Q: The target is a bacterial DUF4411 family protein: MMLYIFDSGPLIDLFKHYKPEIFPTLWEKFDKLIEEDNLISVKEVYNEISNSTDALGDWSKNNKHLFFQPDIEEYNIILEIFQVKHFQHIIRKQEILEGKPVADPFVIAKAKYLNACVVTTEKYSENGAKVPNICEHFNVKCMNLTHFMKEEKWIF

The starting design is an 86-residue minibinder: MDEEYRQLMEEAFGLFEGVDADEDIARIAGFIVLFAASYKRALGDRPTAAERRRKLREAGAEIRRRVPERFKEAFDRLLERLAREQ

Structure prediction before any mutation:
Amino acid sequence: MMLYIFDSGPLIDLFKHYKPEIFPTLWEKFDKLIEEDNLISVKEVYNEISNSTDALGDWSKNNKHLFFQPDIEEYNIILEIFQVKHFQHIIRKQEILEGKPVADPFVIAKAKYLNACVVTTEKYSENGAKVPNICEHFNVKCMNLTHFMKEEKWIF
Amino acid sequence: MDEEYRQLMEEAFGLFEGVDADEDIARIAGFIVLFAASYKRALGDRPTAAERRRKLREAGAEIRRRVPERFKEAFDRLLERLAREQ
Repeated sequence: MMLYIFDSGPLIDLFKHYKPEIFPTLWEKFDKLIEEDNLISVKEVYNEISNSTDALGDWSKNNKHLFFQPDIEEYNIILEIFQVKHFQHIIRKQEILEGKPVADPFVIAKAKYLNACVVTTEKYSENGAKVPNICEHFNVKCMNLTHFMKEEKWIF
Repeated sequence: MDEEYRQLMEEAFGLFEGVDADEDIARIAGFIVLFAASYKRALGDRPTAAERRRKLREAGAEIRRRVPERFKEAFDRLLERLAREQ
């Protein structure tokens, strides 16, 4: 059974496009993956979504156990990401001073450490520094929400 | 984000000024990201100010081992400031 690490994008898209009151079976399958410890996320993703005043924000506060803090070994992986000069571009001083989260390195580091798959809505671009680009560099499995649904055989 | 956080992060970004070696830049970049995330994690659970400061000191101790040697004294002063805010 594959372990998935979700970034914010797939969570946002699920709540935007698949309202729980309309798609209860989808959410039953989602909840089962969480119960079986096959789907997790990280605290930095929680920091990105929990202050929303919508269903996603409420759900995240009721599901804090899904969002893990980094193990100490993951700090070393995060430092390795930043040793690649091109990836240092994800640090934006003004955004950090404003308190905006920088979740991508934590998602990728958790997945690398646990030999898990990142699920993201970000797209690979040549010479880019997006989640798929960093995952490719560090040999971390990475897929989008549609591929995740196919992999888990979500047919509705 | 509060003024304490902004002041601490401005001081942390000050560590980049005068840094020429790519290895040191990478370590300082990692420090900034790890410290900022630890601060935001402390805020996300709505703790008391004292509990928030304790969480930040714990995170800072874990990160200190990765701060370049020539910047450890400055980093320790940042940590001491957090410890003395009562």

How does it sit?

A: All structures here are computed, so every binding effect is a prediction, not a measurement. Binder helix 1 rests Y5, M9 and F13 against target I96. Helix 2 lays V33 and L34 on a hydrophobic patch including target Y75, F82 and F106. Helix 3 reaches target I72 with E62, and target Y75, N76 and L79 with R66.

Q: Is I25→A + R41→E harmful or helpful to the complex?

A: Helpful, as modelled, so this candidate becomes the working design. Binder E41 keeps arginine's contact with target Q69, adds a hydrogen bond to it, and forms a salt bridge with target K43. A25 gives up a glancing touch on target Q88. Charge pairing is a plausible explanation, though neither mutation is tested alone.

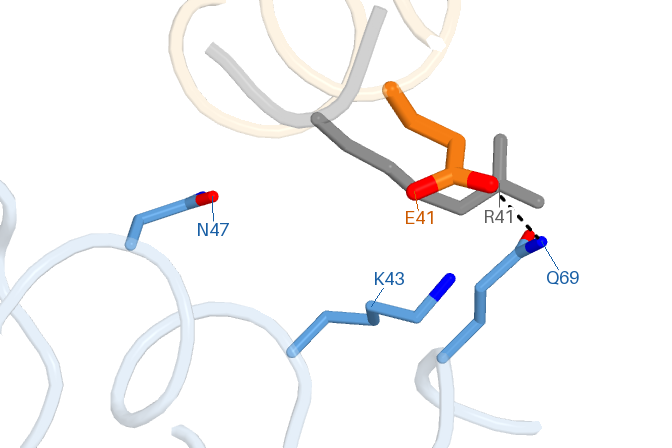
R41→E beside target K43, N47 and Q69, with the old side chain gray, the new one orange and target residues blue. Only one of the repeated predictions is pictured each time, with dashes for its possible hydrogen bonds; a bond that most other predictions lack is treated as absent in the text.

Q: Which binds more tightly, the Y5→D candidate or the working design?

A: The working design, by a wide predicted margin. Binder Y5 lies against target I96, L97 and G99 and hydrogen-bonds to the I96 backbone. Aspartate yields no reliable placement of the binder, probably being too short and charged for this surface.

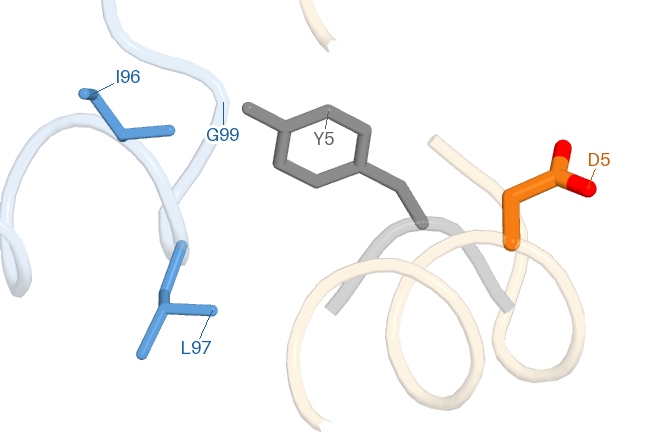
Y5→D beside target I96, L97 and G99.

Q: Would V33→Y + R66→Y make the binder better?

A: Probably not; it looks worse and is dropped. Binder Y33 keeps valine's partners and adds target I78, V102 and P105, while Y66 loses arginine's hydrogen bond to target N76. Packing against target Q69 and Q83 also disappears, so the new rings may shift the binder.

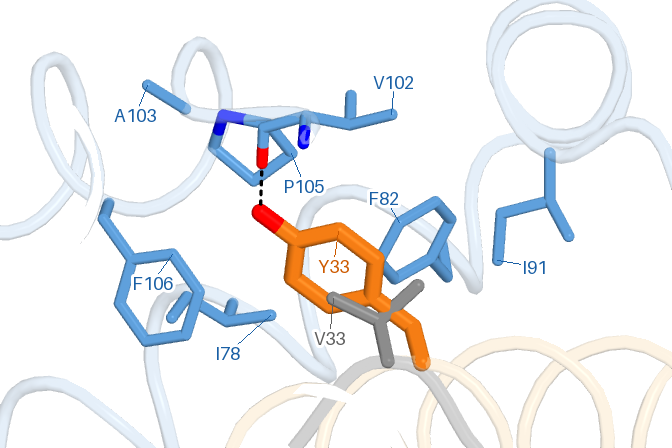
V33→Y among target I78, F82, I91, V102, P105 and F106.

Q: Would the binder bind better or worse after M1→T + M9→V?

A: Far worse, the prediction says, so both methionines stay. Binder M1 touches target G99 and M9 touches target I96; the candidate has no dependable bound arrangement. Shorter, branched side chains may lack the reach, but either mutation could be responsible.

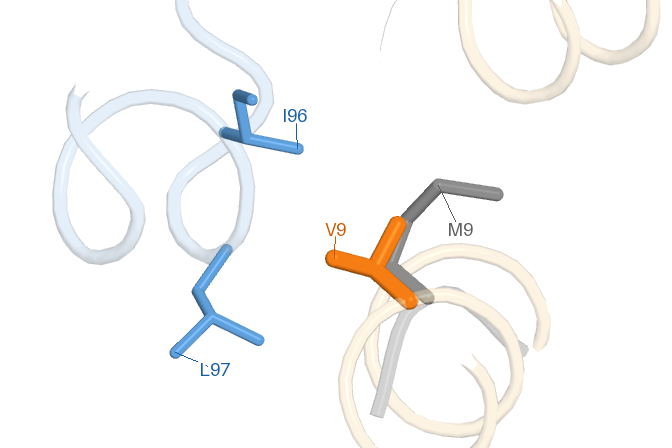
M9→V beside target I96 and L97.

Q: Is F16→M neutral as far as binding goes?

A: No, it is predicted to be beneficial, and is kept. Neither side chain steadily touches the target here. Elsewhere, the binder gains packing on target F82 and I91 and loses some on L79, Q83 and L97. That suggests a resettling, with no direct contact to explain the gain.

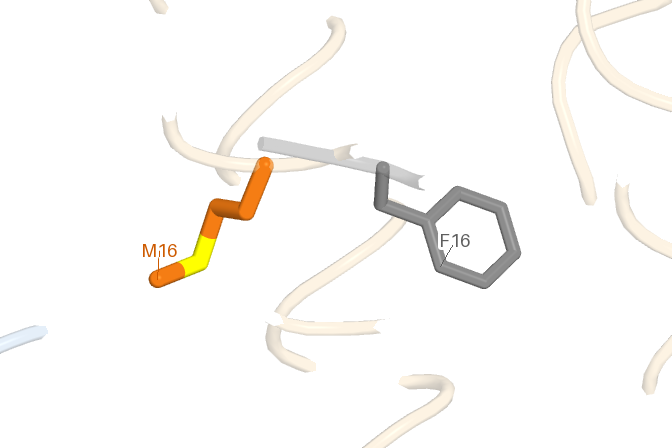
F16→M, with the earlier binder laid onto the candidate's pose and no target residue near enough to draw.

Q: Is binding lost with L43→M + R66→F?

A: No, predicted binding improves, and both carry forward. Binder F66 gives up the hydrogen bond to target N76 but still meets Y75 and L79, which should suit a nonpolar ring. Binder position 43 has no steady target contact either way, and K40 picks up target P101. The credit cannot be divided.

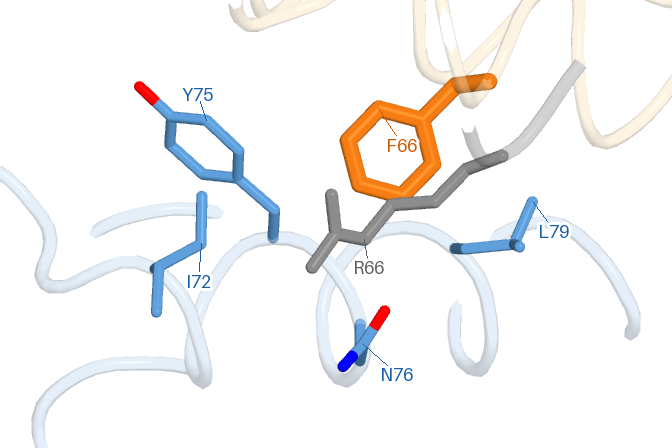
R66→F beside target I72, Y75, N76 and L79.

Q: Does V33→G + E62→V harm or help the complex?

A: It harms it greatly in the prediction, and is discarded. Binder V33 nestles against target F82, I91 and F106, and E62 against target I72; the candidate cannot be placed with confidence. Glycine removes a hydrophobic side chain and tends to loosen helices, although V62 may contribute.

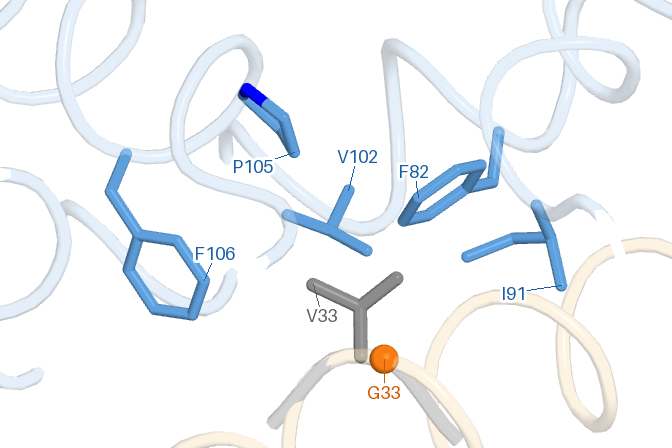
V33→G among target F82, I91, V102, P105 and F106.

Q: Compare Y5→E + F66→Y with the working design: which binds more tightly?

A: The working design is expected to, by far. The candidate finds no convincing pose. Binder Y5 had held target I96 and L97, and F66 target Y75 and L79. Another acid at position 5 echoes Y5→D, but Y66 has also appeared in a losing pair.

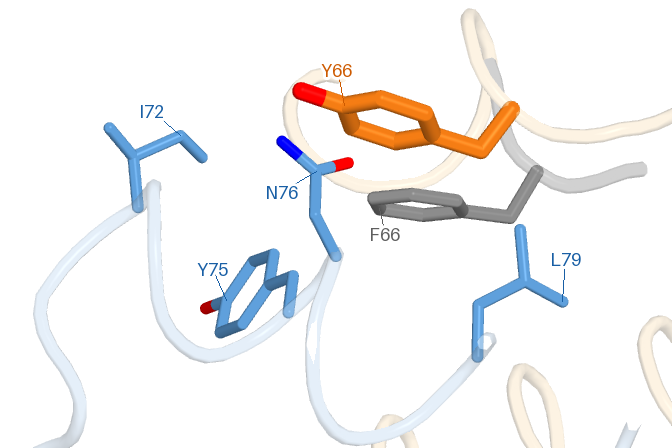
F66→Y beside target I72, Y75, N76 and L79, with the candidate laid onto the earlier design's pose.

Q: Would V33→H + E62→A improve the binder?

A: Probably not; it looks far worse, so neither is kept. Binder H33 retains valine's partners and adds target V102 and P105, but puts a polar ring among hydrophobic groups, which may be costly. A62 only grazes target I72, where glutamate packed, and binder D45 loses a salt bridge to target K64.

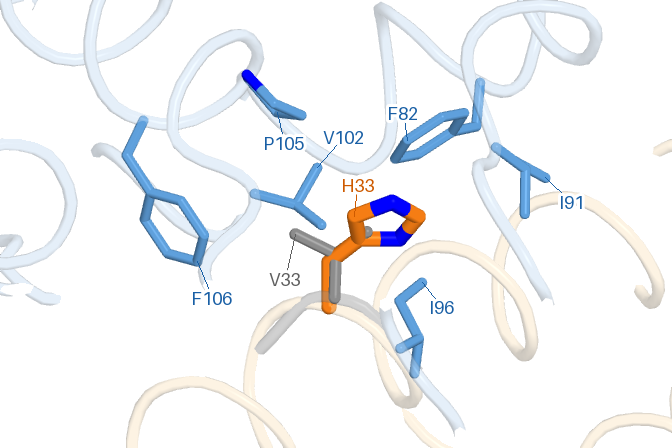
V33→H among target F82, I91, I96, V102, P105 and F106.

Q: Is binding better or worse after G30→A + K40→R?

A: Better, as computed, and both join the working design. Binder G30 only brushed target F82; alanine's methyl reaches target L79. R40 preserves lysine's salt bridge to target E44 and adds hydrogen bonds to the backbone of target G99 and K100, as its broad guanidinium group allows. Either mutation could help.

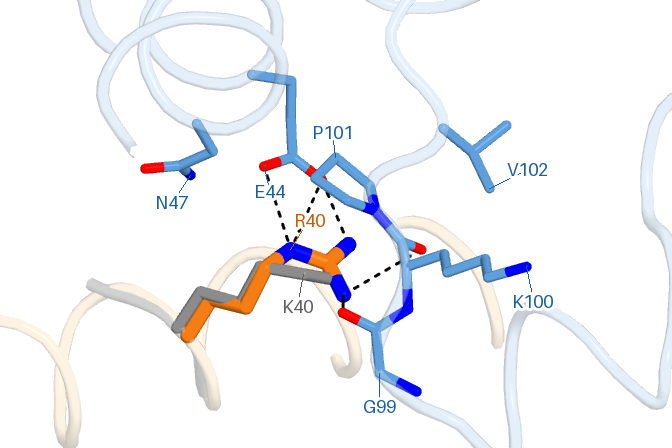
K40→R beside target E44, N47, G99, K100 and P101.

Q: Is F13→W + R40→T a neutral change?

A: Yes, about neutral in the prediction, and the working design stands. Binder W13 keeps target I91 and K93 and trades I96 for R92. T40 touches only target N47, giving up the salt bridge and backbone hydrogen bonds. The contacts do not explain why this costs so little.

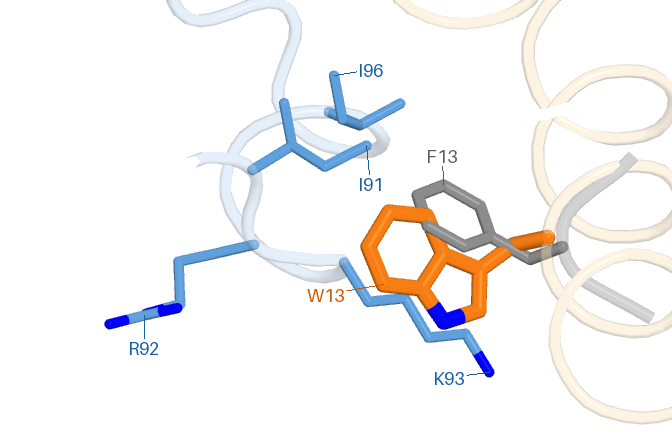
F13→W beside target I91, R92, K93 and I96.

Q: Is binding lost with E10→Q + F13→V?

A: No, it is predicted to be preserved, though the candidate is not adopted. Binder Q10 keeps target L97 but loses the salt bridge to K93, V13 lets go of target I91, and Y5 loses its hydrogen bond. Binder M16 and I32 now reach target I91, perhaps compensating.

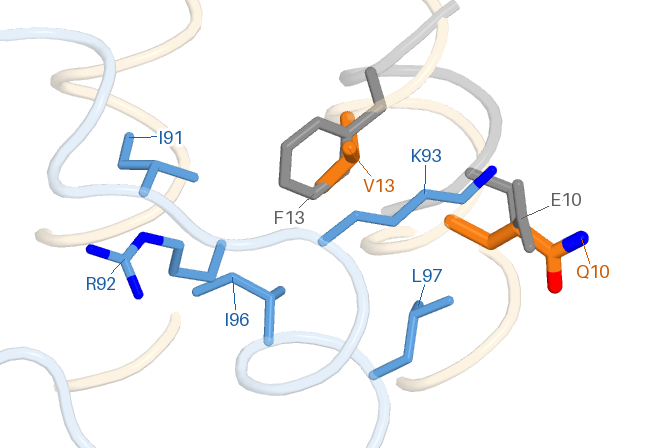
E10→Q + F13→V beside target I91, R92, K93, I96 and L97.

Q: Is L15→F + A21→S harmful or helpful?

A: Helpful, according to the prediction, and both are kept. Neither binder position has a steady target contact before or after. Binder E62 gains packing against target Y75 while A26 leaves target F82, so the benefit is presumably indirect and its cause is unclear.

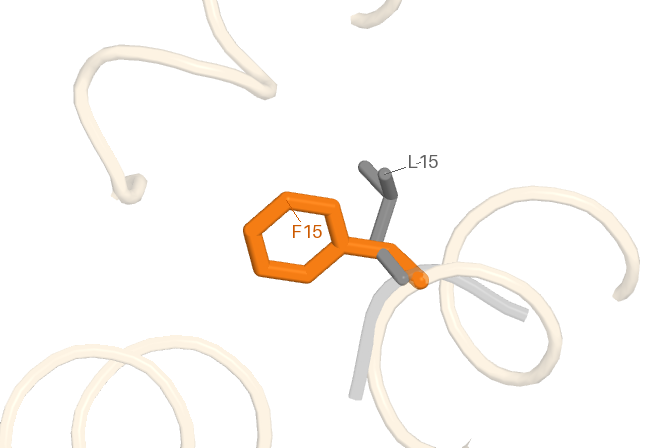
L15→F, with no target residue near enough to draw.

Q: Which holds the target more tightly, E10→F + F66→A or the working design?

A: The working design, by a large computed margin. Binder F10 still lies against target K93 and L97 but cannot form glutamate's salt bridge. A66 loses the ring's contacts with target Y75, N76 and L79. Since an earlier candidate tolerated losing that bridge, the missing ring is the likelier cause, though unproven.

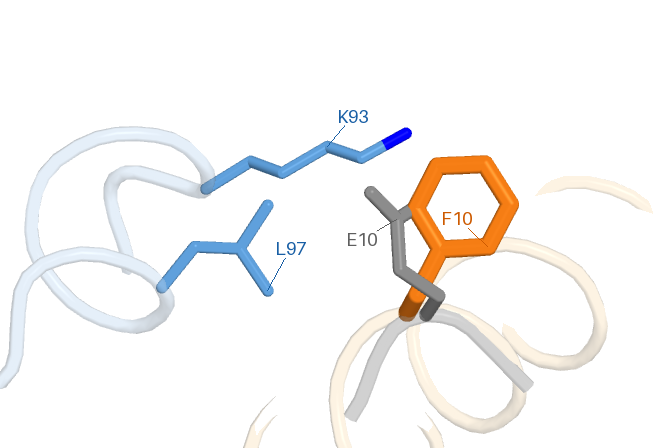
E10→F beside target K93 and L97.

Q: Would L34→W + E62→D make the binder better?

A: Probably not; it looks unchanged, and is set aside. Binder W34 extends beyond leucine's partners, target Y75 and F106, to P70, I72, E74 and I78. The shorter D62 loses the hydrogen bond to target Y75 and scarcely reaches I72. Gain and loss may cancel.

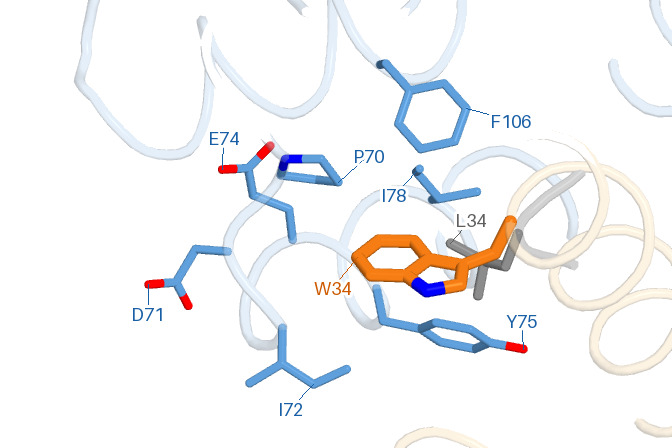
L34→W among target P70, I72, E74, Y75, I78 and F106.

Q: Would the binder bind better or worse after E23→I + F66→M?

A: Worse, as modelled, so neither carries forward. Binder I23 rests on target Q83, which glutamate only skimmed. M66 keeps target Y75 and L79 but loses N76, and binder V33 slips off target P105. A flexible chain may fit less well than phenylalanine, though I23 could share the blame.

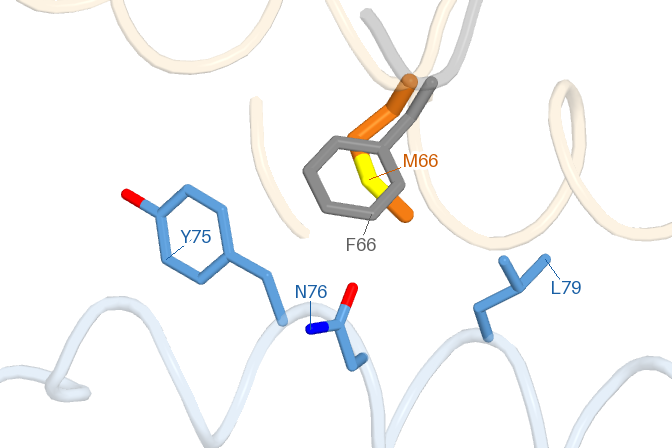
F66→M beside target Y75, N76 and L79.

Q: Which design is best overall?

A: The one carrying L15→F + F16→M + A21→S + I25→A + G30→A + K40→R + R41→E + L43→M + R66→F. Its interface is modelled with confidence, and it is predicted to bind far better than the start.

Its sequence is: MDEEYRQLMEEAFGFMEGVDSDEDAARIAAFIVLFAASYREAMGDRPTAAERRRKLREAGAEIRRFVPERFKEAFDRLLERLAREQ

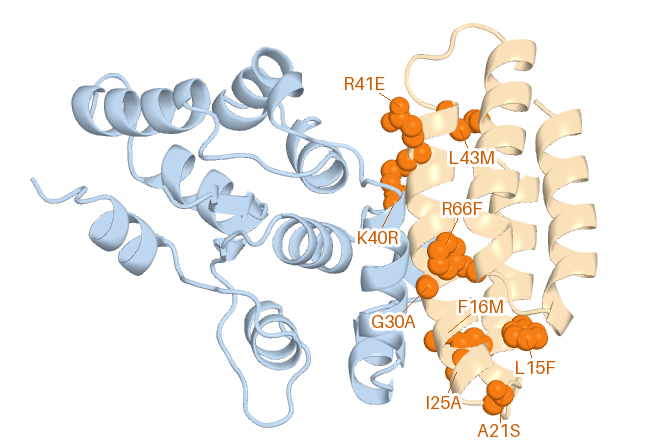
The final complex, with the target pale blue, the binder pale orange and side chains that differ from the start as orange spheres.

Q: What does this target want from a binder?

A: The predictions favor a hydrophobic center: compact V33 against target F82, I91 and F106, with A30 and L34 alongside, and the F66 ring against target Y75 and L79. On binder helix 1, they favor keeping tyrosine at 5 and a long nonpolar side chain at 9, both meeting target I96.

Around that center they favor matched polar partners: binder E41 with target K43 and Q69, E62 with target Y75, and R40 with target E44 and the G99 backbone. Binder positions 10, 13, 34 and 40 show some latitude, at least in the pairs tried.

They disfavor an acid at binder position 5 and, on the weaker evidence of paired mutations, glycine, histidine or tyrosine at 33 and replacing phenylalanine at 66. Touching more target residues does not by itself improve predicted binding.